# Mutating a minibinder against a winged helix protein from Variovorax

The target is a winged helix DNA-binding domain-containing protein from Variovorax sp. YR752, possibly represented here by a single domain.

Target sequence: MRPRHTPAMLAALRQLNSGKQPSQGPRASMAHLGFANLRRALIQRGLATATSRGDLLAITDAGRMAVCETAAKTHAIELLRALEVLVDVCTNMDLEHEKSRPTEEEYCAAMDAAEGVIAKVTGCAS

Starting minibinder, 64 residues: MSEEKLKKYLKESRIRIIRTQAKIIKHFGVSAIEGFDKDKFLEILKEKAKDEDIKKALEEVLNE

Predicted starting complex, target first:
């Protein structure tokens, strides 16, 4: 069973997953010292690696998994609702009466909602 | 729009829907929801996948 990740670690991993670097804070500040500890913890747990550019971090597969698992728990009800709407749309496509079948608008809305929550869980604006 | 084109469109739409459902169930931890039975939902999807092309699409995602 994996140990829990601190909120600071998850926030940094979300930034890395979206292609950003976590803030290091001004030099000689308490924020900068806190970042050094955060960086060390991420690397020690295998959630990020140091890049060839020294102070930059790259997220690992384990780090991406930690973000996705946390995001899936956060959006669990939305994932389930999107799944259930898709079940209803798929079932209604089999109805014999044309008026009872889903409209193009209903189909597109169901697919857009499902794809939107999947994007939230995977964590990145491109 | 011919009836044949509509049937193809509906079949392709069902394939997209089933792939998306399988992706949600398989990869995104919906099983972490208390009371949700992942295996029961997968059985429902397999039972509703009446067409062989739809069955293939479902199996493809599940075996990724």

The site is a helical surface formed by target residues between Met65 and Thr122. All structures and outcomes below are computed, and none rests on a measured affinity. Each step mutates the parent, meaning the best binder so far. The first parent is the starting design, which cannot be placed reliably on the target.

## 1. Binder positions 13 and 21

Valine in place of Ser13 and asparagine in place of Gln21 are evaluated together, and the result is a looser predicted binder than the parent. Both lie in the first helix. Neither design docks convincingly, so contacts cannot explain the difference.

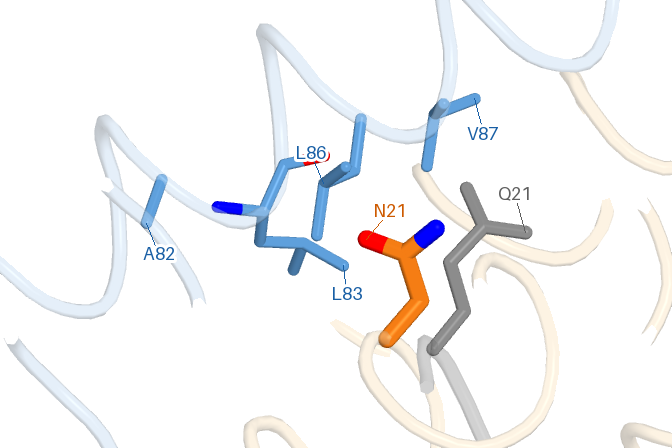
Asparagine in place of Gln21 near target Leu83, Leu86 and Val87, with the old side chain gray, the new one orange and target residues blue. These views use one predicted model apiece and draw its polar contacts as dashes; a bond that most other predictions lack is treated as absent in the text.

## 2. Binder position 20

Modelled here is alanine in place of Thr20, which appears to impair binding. The mutation removes a hydroxyl and a methyl group from the first helix, but the binding mode is too uncertain to say what they contribute.

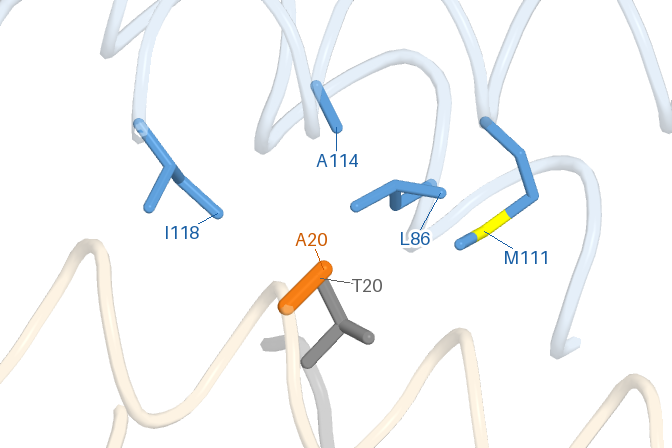
Alanine in place of Thr20, with target Leu86, Met111, Ala114 and Ile118.

## 3. Binder positions 33 and 55

Alanine in place of Ile33, with arginine in place of Lys55, is predicted to reduce affinity. One mutation shrinks a loop side chain and the other conserves a positive charge in the third helix. Without a dependable complex, neither can be blamed.

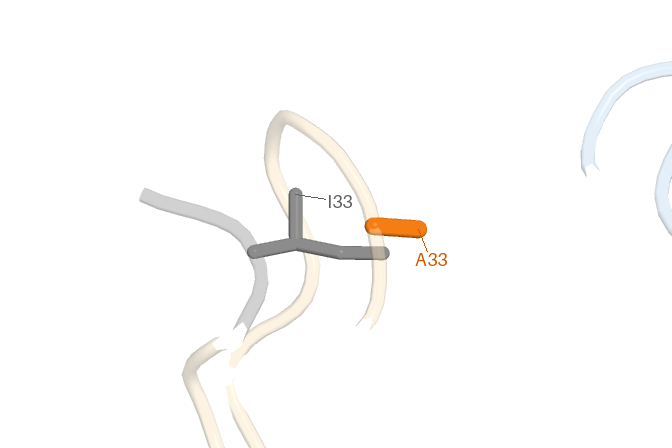
Alanine in place of Ile33, with the old binder laid onto the new pose and no target residue close enough to draw.

## 4. Binder position 21

With lysine in place of Gln21, computed affinity decreases. A neutral amide in the first helix becomes a positive charge, but the placement remains unresolved and offers no explanation.

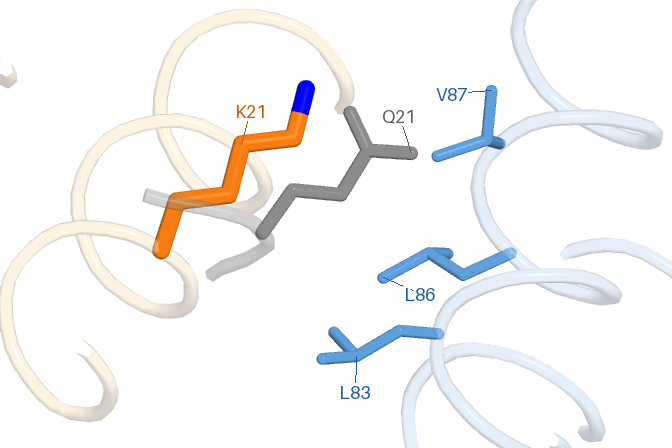
Lysine in place of Gln21, with target Leu83, Leu86 and Val87.

## 5. Binder positions 30 and 41

The form with isoleucine in place of Val30 and glutamine in place of Phe41 is predicted to perform worse than the parent. The first helix gains a little bulk and the second loses an aromatic ring, again without a trustworthy interface to interpret. The starting design remains the parent.

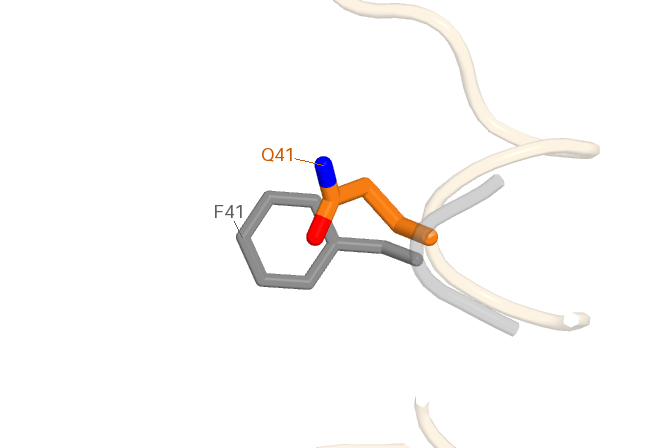
Glutamine in place of Phe41, with the old binder laid onto the new pose and no target residue within drawing range.

## 6. Binder positions 27 and 31

Leucine in place of His27 and alanine in place of Ser31 together give a far tighter predicted binder. A well-defined complex now appears. Leu27, in the first helix, rests against target Ile118, Val121 and Thr122, while Ala31, one turn along, grazes target Glu69, Ala72 and Lys73.

Both mutations replace a polar side chain with a nonpolar, helix-favoring one, which plausibly makes this face easier to bury. Their separate shares are unknown, and both are carried forward.

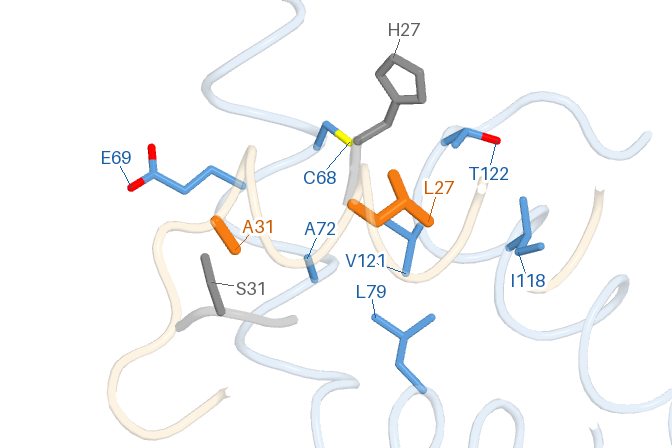
Leucine in place of His27 and alanine in place of Ser31, with target Glu69, Ala72, Leu79, Ile118, Val121 and Thr122.

## 7. Binder position 28

Leucine in place of Phe28 appears in the model to enhance binding. Either side chain meets target Leu79 and Leu80, so the contact changes lie elsewhere. Binder Ile24 gains target Ala114, Leu27 gains Leu79 and Ala31 settles against Lys73, although binder Ile17 loses target Leu86 and Val89. The smaller side chain may let this end of the helix sit closer. The variant becomes the parent.

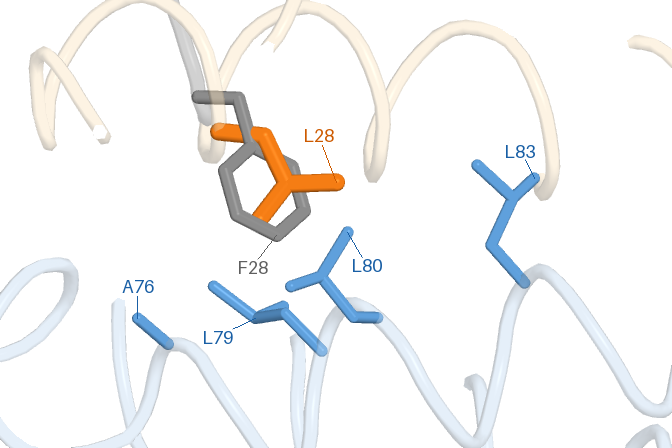
Leucine in place of Phe28, with target Ala76, Leu79, Leu80 and Leu83.

## 8. Binder positions 27 and 28

Lysine in place of Leu27, with glutamine in place of Leu28, is predicted to reduce affinity. The binder adopts a different pose. Leu27 touches target Leu79, Ile118, Val121 and Thr122 in the parent, whereas Lys27 finds no lasting partner. Position 28 leaves target Leu79 and Leu80 for Cys68 and Glu69. Polar side chains probably suit the original hydrophobic patch poorly, and the pair is discarded.

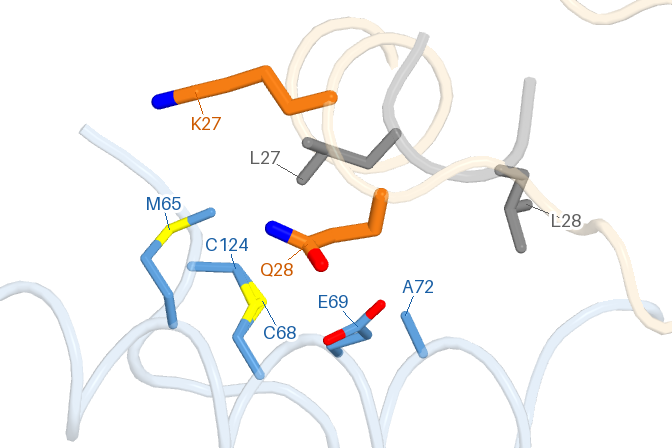
Lysine in place of Leu27 and glutamine in place of Leu28 near target Met65, Cys68 and Glu69, with the old binder laid onto the new pose.

## 9. Binder positions 13 and 30

With proline in place of Ser13 and leucine in place of Val30, computed affinity increases. Pro13 keeps the serine's contact with target Tyr107 and adds a backbone hydrogen bond to it. Val30 reaches only target Glu69, while the longer Leu30 also reaches Met65 and Cys68. Binder Ile17 regains target Leu86 and Val89 and adds Met111, as binder Leu10 loses target Arg101.

The first helix thus seems better anchored at both ends of the interface. Neither mutation can be credited alone, and both enter the parent.

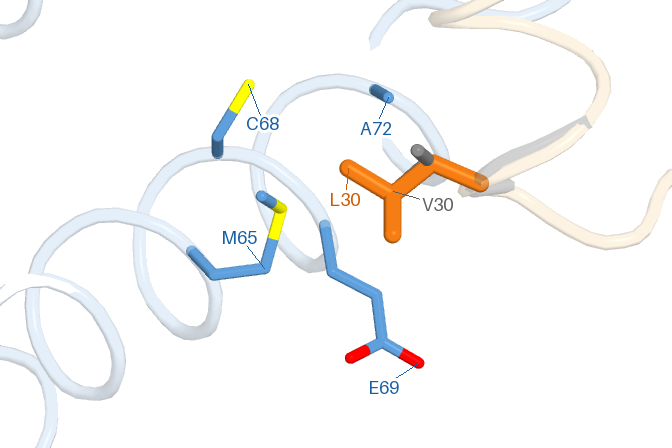
Leucine in place of Val30, with target Met65, Cys68, Glu69 and Ala72.

## 10. Binder position 17

The form with lysine in place of Ile17 is predicted to perform far worse than the parent. Ile17 nestles among target Leu86, Val89, Cys90, Met93, Tyr107 and Met111. Lysine retains only Cys90 and Met93, and forms a salt bridge with target Asp94. The pose shifts, and binder Arg14 loses its own bridge to Asp94. Trading one ion pair for another apparently cannot repay the lost hydrophobic burial.

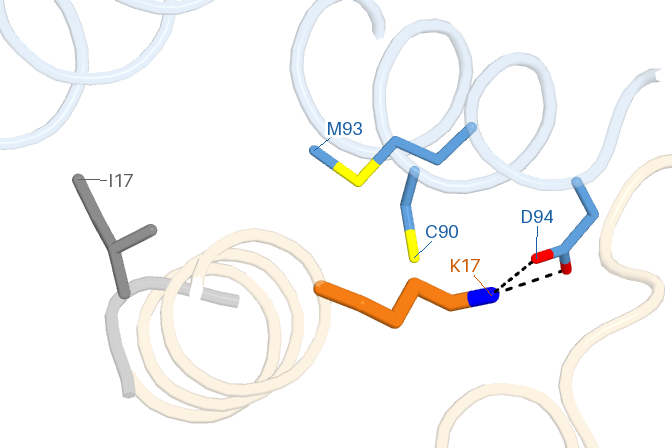
Lysine in place of Ile17 near target Cys90, Met93 and Asp94, with the old binder laid onto the new pose.

## 11. Binder positions 17 and 28

Glutamine in place of Ile17 and phenylalanine in place of Leu28 yield a much looser predicted binder. Like lysine, Gln17 keeps only target Cys90 and Met93. Phe28 adds target Ala76 to Leu79 and Leu80, but binder Phe36 loses target Leu80. Both mutations may contribute: phenylalanine is the poorer option in step 7, and the glutamine suggests that even a neutral polar group fits position 17 badly.

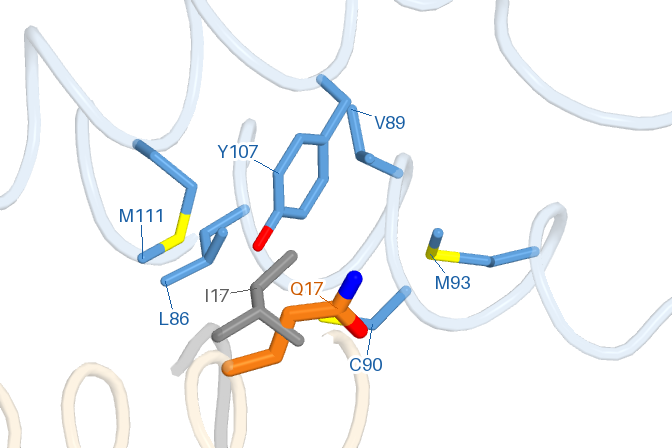
Glutamine in place of Ile17, with target Leu86, Val89, Cys90, Met93, Tyr107 and Met111.

## 12. Binder positions 24 and 36

When glutamate in place of Ile24 is modelled with tyrosine in place of Phe36, binding appears severely impaired. No credible complex survives. In the parent, Ile24 lies among target Leu79, Ala82, Leu83, Ala114 and Ile118, and the loop residue Phe36 covers target Leu80 and Leu83. Burying a carboxylate is probably costly, though the added hydroxyl may also matter.

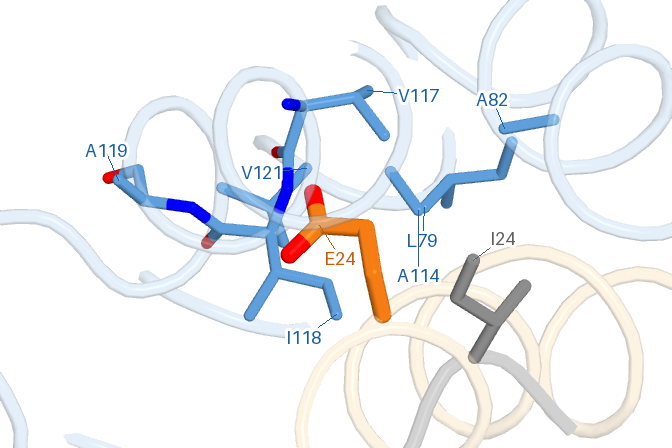
Glutamate in place of Ile24 near target Leu79, Ala82, Ala114 and Ile118, with the variant laid onto the parent's pose.

## 13. Binder position 48

Alanine in place of Lys48 is predicted to preserve affinity at about the parent's level. The second helix loses its hydrogen bond to target Thr91, and binder Ile17 loses target Met93, while binder Lys40 and Ile44 gain target Leu80 and Leu83 respectively. The hydrogen bond may be worth little, or the new contacts may offset it. The parent is retained.

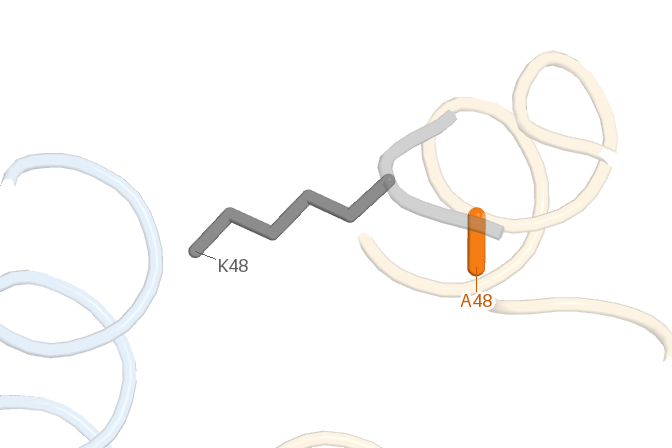
Alanine in place of Lys48, with the old binder laid onto the new pose and no target residue near enough to show.

## 14. Binder position 24

With phenylalanine in place of Ile24, computed affinity falls sharply. The ring keeps the isoleucine's partners and adds target Leu86, and binder Arg16 gains a salt bridge with target Asp112. However, binder Ile17 loses target Val89 and Met111, and binder Gln21 loses target Leu83. The ring may be too bulky, wedging its neighbors away, so hydrophobicity alone seems insufficient here.

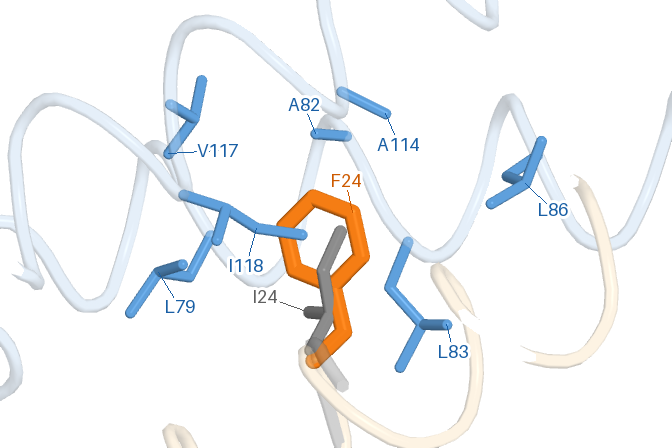
Phenylalanine in place of Ile24, with target Leu79, Ala82, Leu83, Leu86, Ala114 and Ile118.

## 15. Binder positions 20 and 33

The form with alanine in place of both Thr20 and Ile33 is predicted to perform far worse than the parent. It no longer has a reliable placement. In the parent, Thr20 touches target Leu86 and Met111, and Ile33 touches target Ala76. Shortening both probably leaves gaps, though their individual costs in this parent are unresolved.

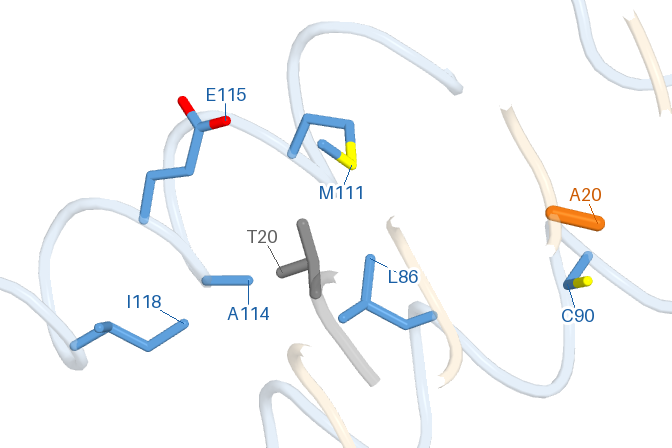
Alanine in place of Thr20 near target Leu86, Met111 and Ala114, with the variant laid onto the parent's pose.

## 16. Binder position 21

Tyrosine in place of Gln21 produces a far looser predicted binder. Glutamine lies along target Leu83, Leu86 and Val87, whereas tyrosine misses Leu86. Binder Ile25 also loses target Leu83, despite new contacts from binder Arg14, Leu28 and Phe41. Since asparagine (in a pair) and lysine also fare worse earlier, glutamine may offer a suitable combination of length, slenderness and neutrality.

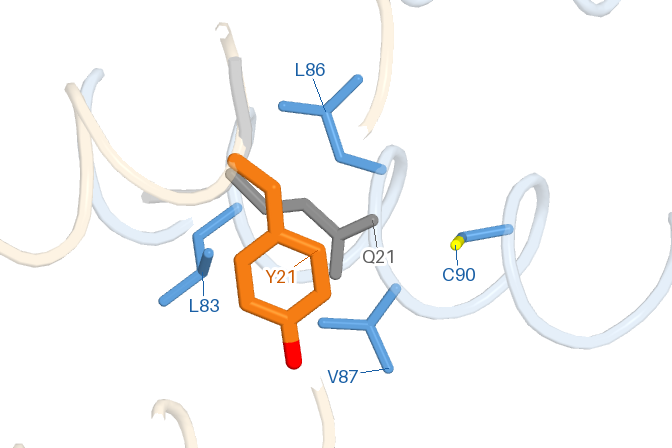
Tyrosine in place of Gln21, with target Leu83, Leu86, Val87 and Cys90.

## What the target asks of a binder

The best design comes from step 9 and carries Pro13, Leu27, Leu28, Leu30 and Ala31. It is predicted to bind far better than the starting design, through a confidently modelled interface.

Final sequence: MSEEKLKKYLKEPRIRIIRTQAKIIKLLGLAAIEGFDKDKFLEILKEKAKDEDIKKALEEVLNE

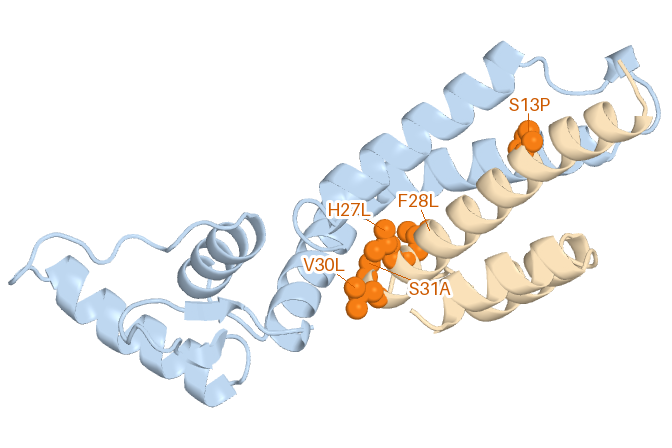
The whole final complex, with the target pale blue, the binder pale orange and side chains that differ from the start as orange spheres.

The predictions favor one helix laying medium-sized aliphatic side chains along the target's hydrophobic surface. Binder Ile17 occupies the cluster around target Leu86 and Met111, Ile24 sits between target Leu83 and Ile118, and Leu27 and Leu28 flank target Leu79. Binder Thr20 and Gln21 are best retained, with Ile33 and Phe36 extending the nonpolar contact from the loop.

Toward the ends of the interface, the favored design has Pro13 against target Tyr107, Leu30 reaching target Met65 and a small Ala31 beside target Ala72, although each arrives as part of a pair. Binder Arg14 and Arg16 form salt bridges with target Asp94 and Glu115, which no step tests directly, while binder Lys48 appears dispensable.

The predictions argue against polar or charged side chains at binder positions 17, 24, 27 and 28, most directly at 17, and against aromatic rings at 21, 24 and 28. An added contact does not guarantee better predicted binding when neighboring residues lose theirs.